# Minibinder edits against a Streptosporangium UspA protein

The target is a nucleotide-binding universal stress protein of the UspA family, from Streptosporangium.

Target sequence: MITRILLAVDDSPAAMAAARHAIELAACLGARLHVVTVLSDHPLSDLVTRAASHPGVHERRDQAAGALLDHVVRLARVSEVDADARLLEGDVAHRILAEARAMHVDLIVVGTSEGLDRSTSAHILEFSGQPVLIVPPEVH

Starting binder: VRESRLDGGRIAYLIENEDGEPLPLVFREKQQEAVAEVLRVIFEKILPGAEIVPIEAESDEEILRELQ

Every structure and binding outcome described here is a computational prediction rather than a measurement.

## The loops and the edge strand

The first mutant changes binder glutamine 31 to asparagine, and predicted binding worsens relative to the starting design, the initial reference. Gln31 hydrogen-bonds to the backbone of target Gly129 and lies against Gln130 and Pro131. The shorter amide may not reach as far, though the mutant has no reliable pose to check.

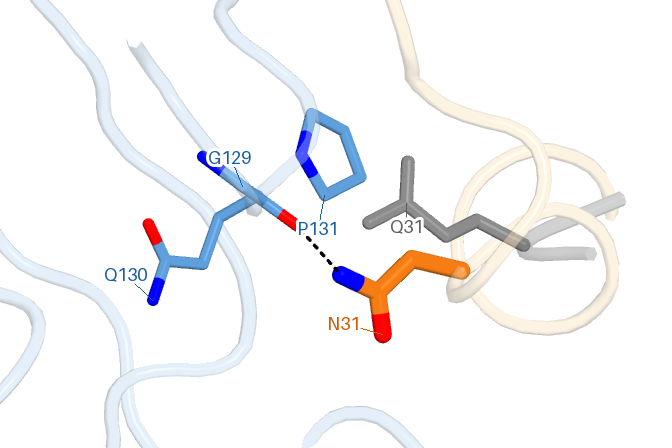
Glutamine 31 to asparagine near target Gly129, Gln130 and Pro131, with the old side chain gray, the new one orange and target residues blue. Dashes in these pictures mark polar contacts in a single prediction; only those that persist from model to model count as bonds in the text.

With binder phenylalanine 27 changed to tyrosine, predicted affinity falls sharply. Phe27 rests on target Pro131, a natural partner for an aromatic ring. The mutant cannot be placed with confidence, so the cost of the added hydroxyl goes unexplained.

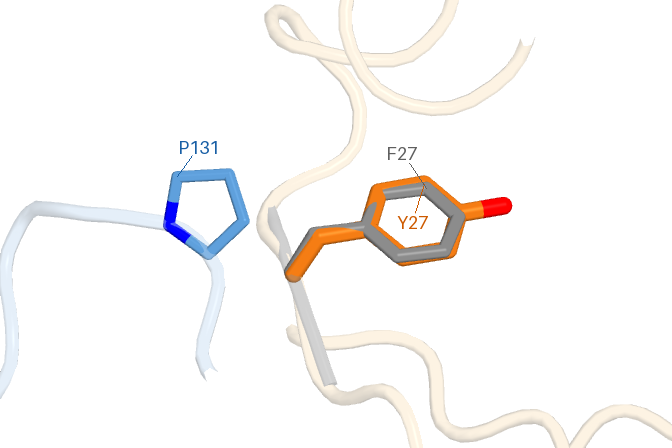
Phenylalanine 27 to tyrosine beside target Pro131.

The glycine 8 to asparagine mutant is predicted to bind better. Gly8, in a binder loop, has no consistent contact, whereas Asn8 grazes target Glu126. Binder Gln68 also gains a hydrogen bond to target Arg118. These modest additions may account for the improvement, and the mutant becomes the reference.

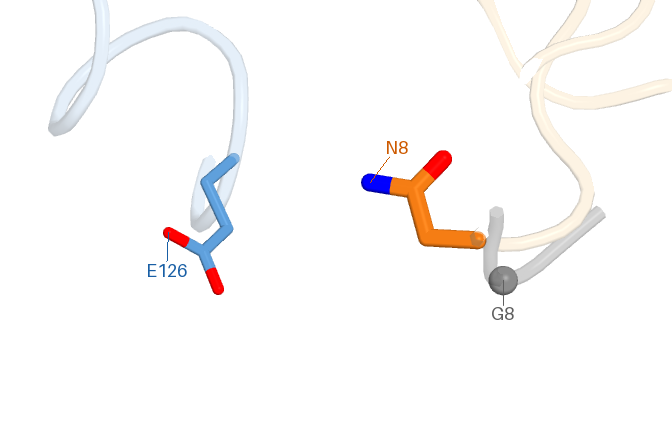
Glycine 8 to asparagine near target Glu126.

## The helices and the strand's hydrophobic contacts

Glutamine 31 to asparagine returns alongside alanine 34 to lysine, and modelled binding worsens greatly, leaving no dependable pose. Ala34, on the binder's first helix, sits against target Ile2, where a long, charged side chain may fit poorly. The Asn31 edit was already unfavorable, so lysine's share is uncertain.

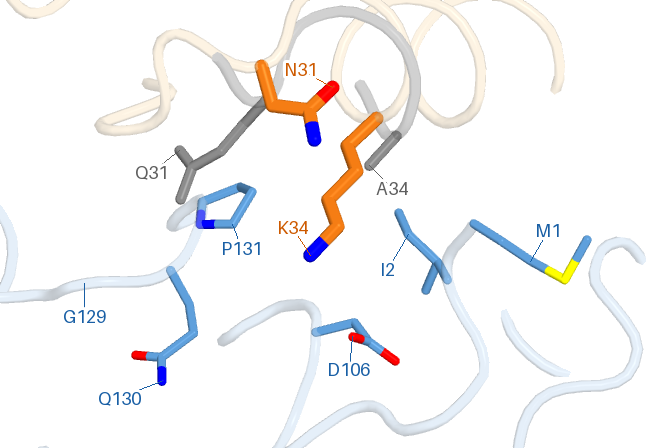
Alanine 34 to lysine and glutamine 31 to asparagine, with target Met1, Ile2, Asp106 and Gly129 to Pro131.

For glutamate 37 to aspartate with arginine 65 to lysine, computed affinity drops steeply. In the reference, binder Glu37 only brushes target Leu29, and Arg65, on the second helix, lies near the similarly charged target Arg118. Both edits preserve charge, and with no trustworthy pose the contacts do not explain the loss.

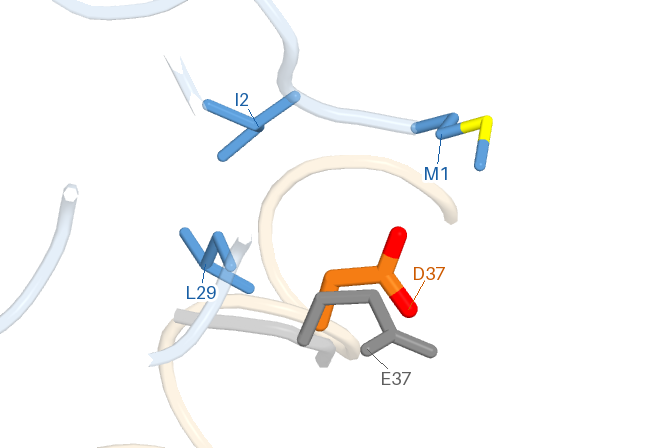
Glutamate 37 to aspartate near target Met1, Ile2 and Leu29.

The leucine 23 to glutamate mutant is expected to bind far worse. Leu23, on the binder's edge strand, nestles against target Val135 and Pro136. The mutant finds no convincing pose, plausibly because a carboxylate is costly to bury among nonpolar residues.

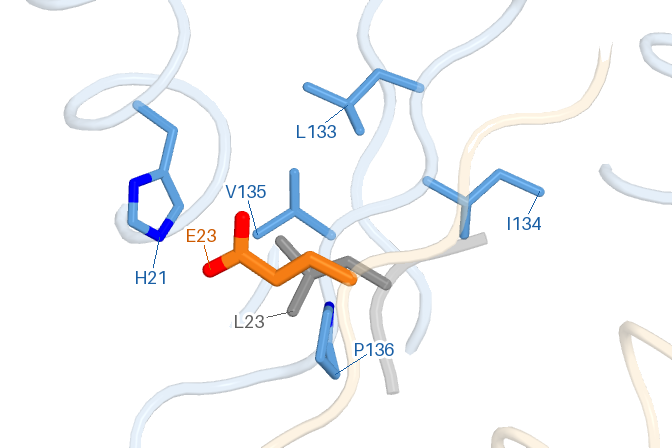
Leucine 23 to glutamate beside target His21 and Leu133 to Pro136.

When arginine 65 goes to tyrosine and leucine 67 to isoleucine, predicted binding weakens greatly and the pose becomes uncertain. Tyrosine removes a positive charge near target Arg118, while isoleucine reshapes the binder side chain that meets target Thr112. Any electrostatic relief appears outweighed, but neither edit can be singled out.

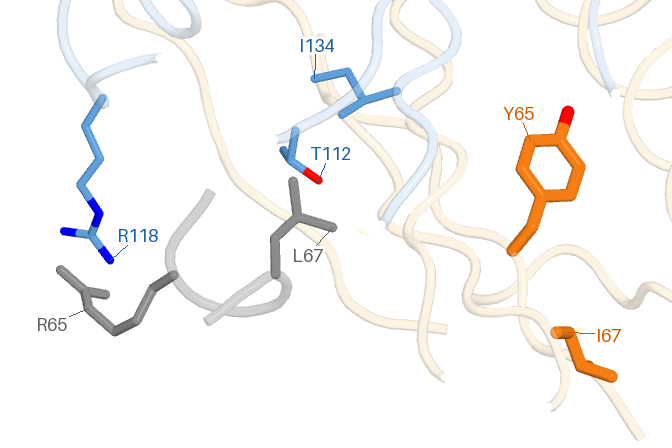
Leucine 67 to isoleucine and arginine 65 to tyrosine, laid onto the earlier design's pose near target Thr112, Arg118 and Ile134.

Changing isoleucine 46 to alanine sharply lowers predicted affinity. Ile46, at the end of the binder's first helix, covers His21, Glu24 and Leu25 on a target helix. A methyl group probably cannot fill that space, and no reliable pose emerges.

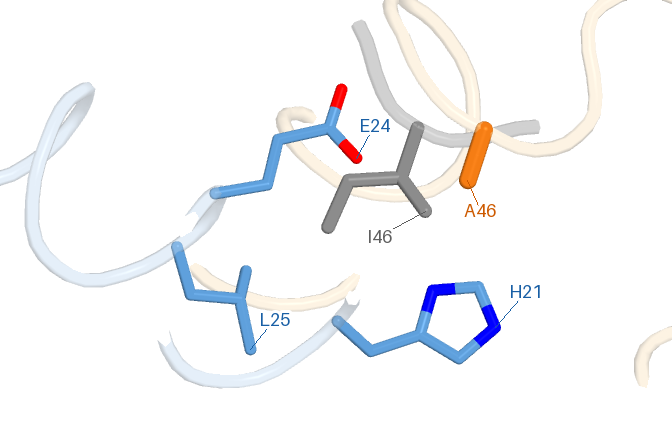
Isoleucine 46 to alanine opposite target His21, Glu24 and Leu25.

The mutant pairing leucine 23 to isoleucine with leucine 47 to phenylalanine binds far worse in the prediction. Binder Leu23 contacts target Val135 and Pro136, while Leu47, in a loop, scarcely reaches target His21. Both replacements stay hydrophobic, which suggests a problem of shape, but there is no firm pose in which to locate it.

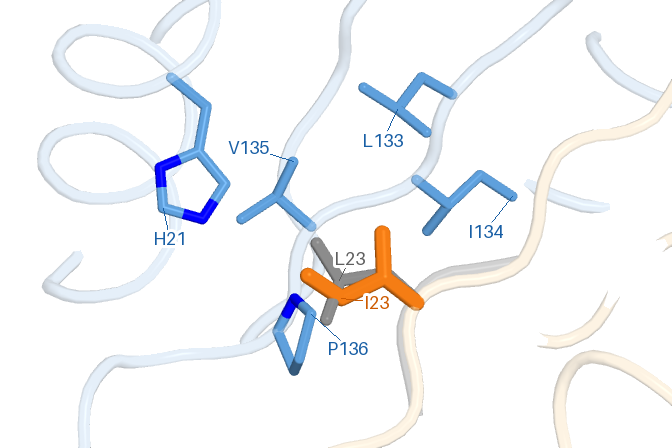
Leucine 23 to isoleucine beside target His21 and Leu133 to Pro136.

Next come valine 38 to proline and isoleucine 46 to asparagine, and computed binding deteriorates badly, without a credible pose. Binder Val38 leans on target Ile2 and Leu25 from mid-helix, where proline would disrupt backbone hydrogen bonding. Asn46 puts a polar group where isoleucine covered target His21, Glu24 and Leu25. Either could be responsible.

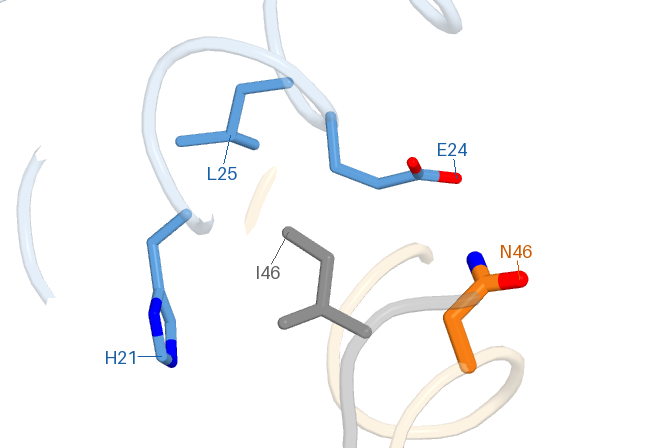
Isoleucine 46 to asparagine, laid onto the earlier design's pose opposite target His21, Glu24 and Leu25.

## The strand pairing and the surface around target Glu126

With proline 24 to alanine and aspartate 60 to asparagine, predicted affinity rises greatly. Binder Ala24 keeps proline's backbone hydrogen bond and packing with target Ile134. On the second helix, Asp60 held a negative charge near target Glu126; neutral Asn60 hydrogen-bonds to it and lies against Ala122 and Leu125.

Binder Asn8 now also bonds to Glu126, and Arg10 gains bonds to the backbone of target Glu126 and Ser128, although a few contacts elsewhere lapse. Trading repulsion for hydrogen bonding is a likely explanation, but the edits are not separated here. Both enter the reference.

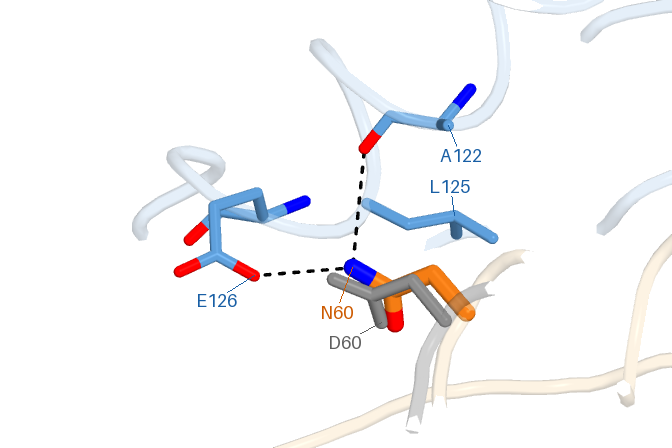
Aspartate 60 to asparagine beside target Ala122, Leu125 and Glu126.

The mutant with leucine 23 to valine and asparagine 60 to serine is predicted to bind better. Binder Val23 keeps target Leu133 but gives up His21 and Val135. Ser60 retains the hydrogen bond to target Glu126 and now also nestles against it. Elsewhere, binder Arg65 is no longer near target Arg118, though Asp7 approaches the like-charged Glu126. Smaller side chains may let the surfaces settle together, and both edits carry forward.

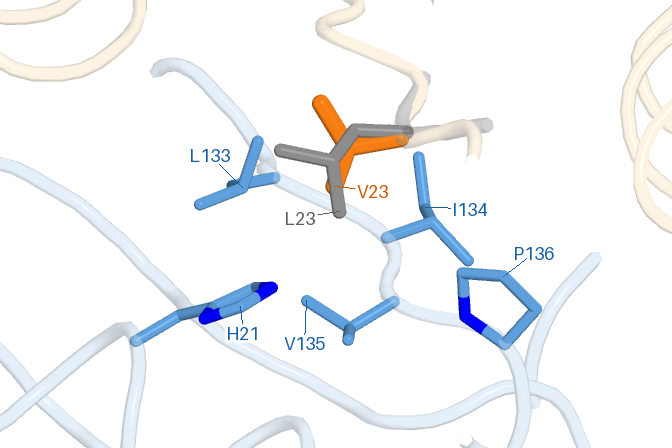
Leucine 23 to valine beside target His21 and Leu133 to Pro136.

## The first helix and the strand alongside it

The edit is now lysine 45 to leucine, and modelled binding worsens greatly. Binder Lys45 lies across target Glu24 and Cys28, whereas leucine keeps only Cys28. Lysine's length and positive charge probably suit the acidic Glu24, and new contacts from binder Val23 and Glu37 do not compensate.

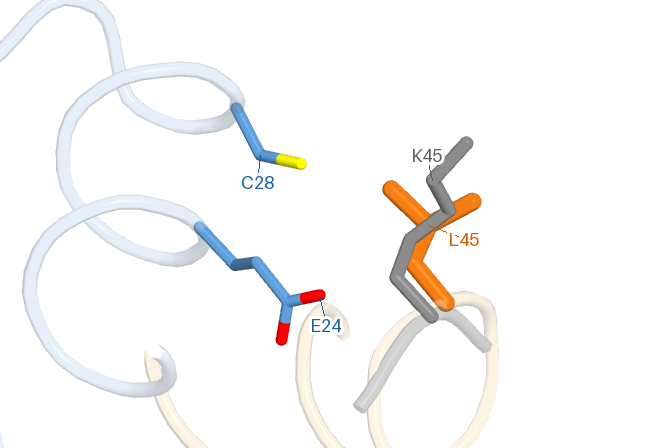
Lysine 45 to leucine near target Glu24 and Cys28.

For alanine 24 to proline with valine 35 to serine, expected affinity falls a long way, and the pose is unresolved. Binder Ala24 pairs with the backbone of target Ile134, and Val35 rests on target Pro131. Earlier designs docked with Pro24, which casts suspicion on the loss of valine's nonpolar contact, though proline may contribute.

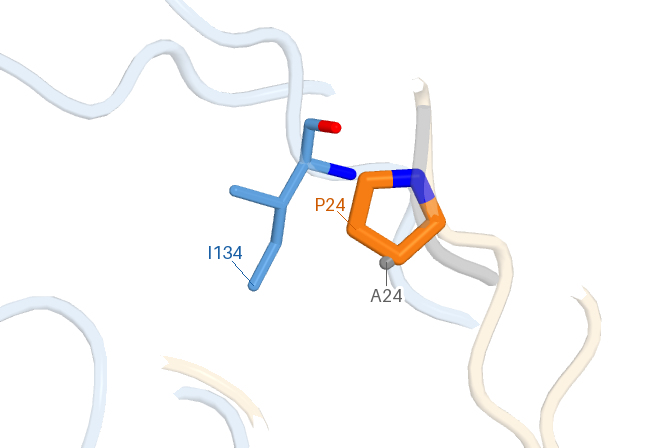
Alanine 24 to proline beside target Ile134.

The mutant combining glutamate 37 to alanine and isoleucine 42 to valine is predicted to bind about as well, and the reference stands. Binder Glu37 contacts target Met1 and hydrogen-bonds to the Ile2 backbone; alanine merely skims Leu29. Val42 loses isoleucine's faint contact with target Leu133. These interactions seem dispensable, so the earlier loss with Asp37 is hard to blame on shortening alone.

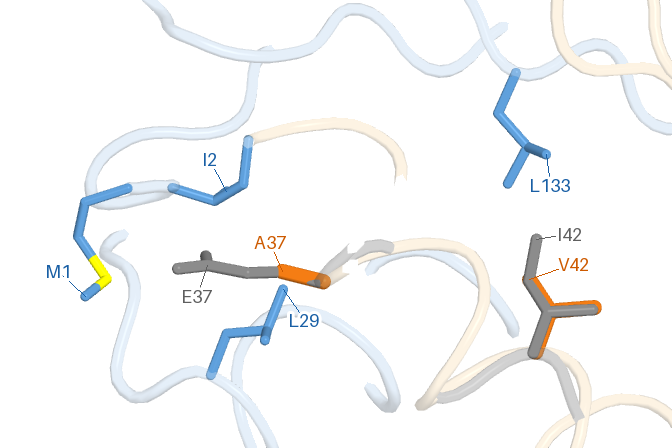
Glutamate 37 to alanine and isoleucine 42 to valine, with target Met1, Ile2, Leu29 and Leu133.

When phenylalanine 27 becomes lysine and isoleucine 46 becomes methionine, predicted binding worsens. Binder Lys27 hardly reaches target Pro131, where the ring sat. Met46 still covers target His21, Glu24 and Leu25, although neighboring binder Lys45 loses Glu24. The missing ring is a plausible cause, but methionine is not cleared.

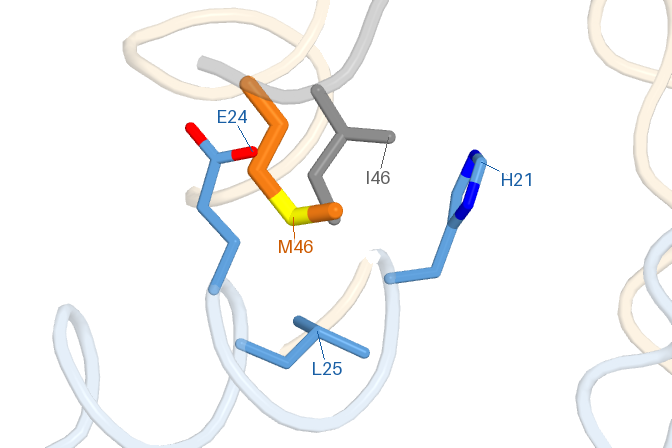
Isoleucine 46 to methionine opposite target His21, Glu24 and Leu25.

With phenylalanine 27 to tyrosine and glutamine 68 to isoleucine, computed affinity decreases. This time binder Tyr27 is placed on target Pro131, as phenylalanine was. At the binder's end, Ile68 keeps only a trace of glutamine's contact with target Arg118. That may matter, but tyrosine was also unfavorable alone.

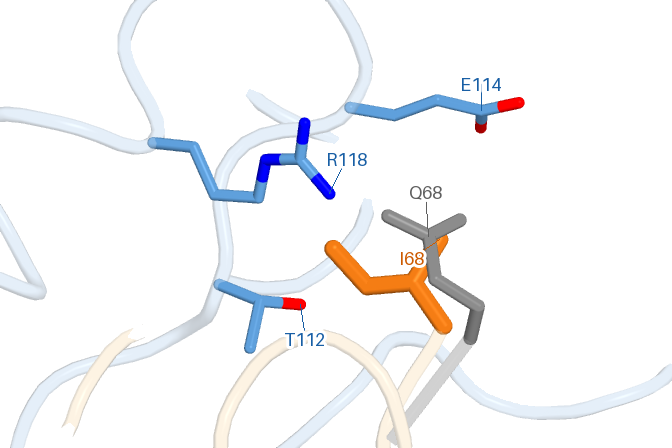
Glutamine 68 to isoleucine near target Thr112, Glu114 and Arg118.

The mutant carrying valine 41 to isoleucine and lysine 45 to methionine is expected to bind far worse. Binder Ile41 meets the same target Leu25, Cys28 and Leu29 as valine. Met45 keeps Cys28 but loses Glu24, as leucine did, again suggesting that the charge matters. Hydrogen bonds from binder Asn8 and Glu37 also disappear, and isoleucine's extra bulk could contribute.

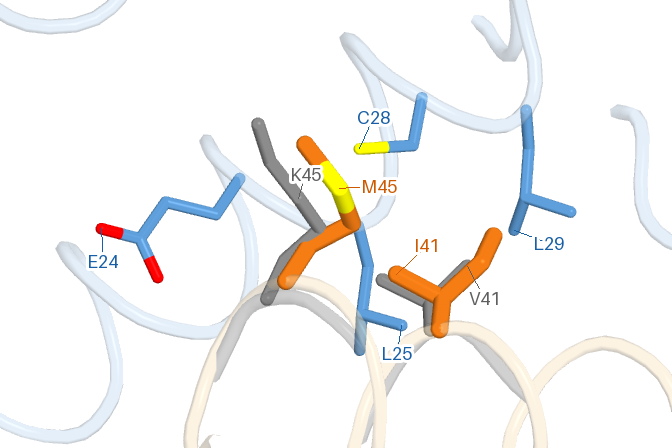
Valine 41 to isoleucine and lysine 45 to methionine, with target Glu24, Leu25, Cys28 and Leu29.

## Backbone hydrogen bonds

For arginine 10 to tyrosine with alanine 24 to threonine, predicted binding worsens greatly. Binder Arg10 hydrogen-bonds to the backbone of target Leu125, Glu126 and Ser128, at a helix end where exposed carbonyls favor a positive donor. Tyrosine lies against Glu126 but bonds only to Ser128, and binder Asn8 loses its bond to Glu126. Thr24 preserves the pairing with target Ile134, so the arginine edit is the likelier cause.

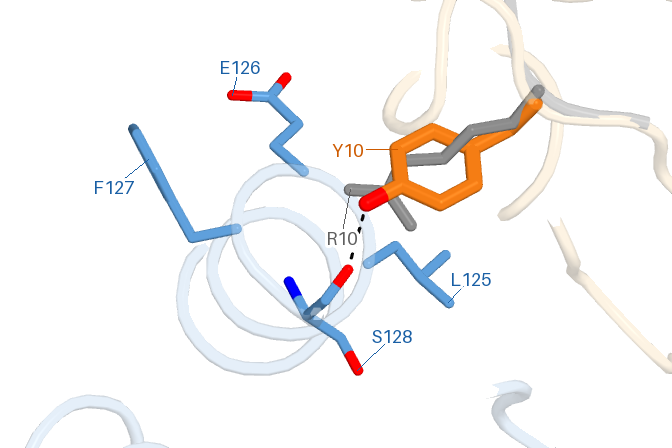
Arginine 10 to tyrosine beside target Leu125, Glu126, Phe127 and Ser128.

## What the target favors

The best design carries Asn8, Val23, Ala24 and Ser60. It is predicted to bind far better than the starting binder, with a confidently modelled interface.

Final binder: VRESRLDNGRIAYLIENEDGEPVALVFREKQQEAVAEVLRVIFEKILPGAEIVPIEAESSEEILRELQ

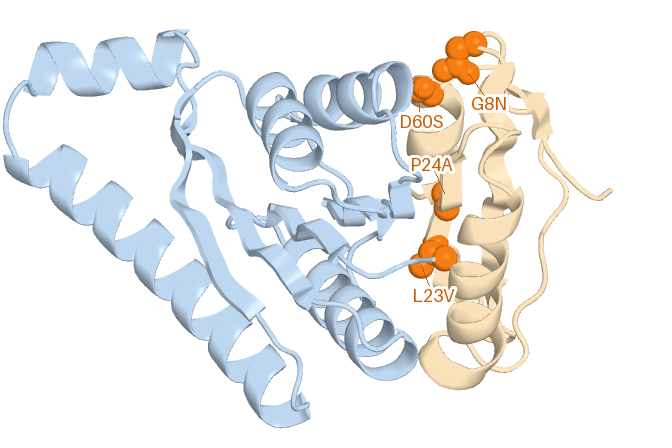
The final complex, with the target pale blue, the binder pale orange and side chains that differ from the start as orange spheres.

The predictions favor a binder strand that pairs with the target's, through the backbones of binder Ala24 and Val26 with target Ile134 and Val132. Around it they favor nonpolar side chains: a compact one at binder position 23 against target Leu133, and Phe27 and Val35 on target Pro131. Binder Gln31 is preferred to asparagine for reaching target Gly129.

On the binder's first helix, they favor Val38 and Val41 against the target's nonpolar surface, a substantial hydrophobic residue at 46, and Lys45 beside target Glu24. Positions 37 and 42 tolerate alanine and valine together. Near target Glu126, they favor neutral hydrogen-bond donors at binder positions 8 and 60, with Arg10 engaging the adjacent backbone, while binder Leu64 stays against target Ala122 and Leu125.

The clearest things to avoid, according to the predictions, are glutamate at binder position 23, tyrosine at 27, alanine at 46 and an uncharged hydrophobic residue at 45. The evidence against aspartate at 60, serine at 35, proline at 38 and replacing Arg10 comes from paired edits and is less certain.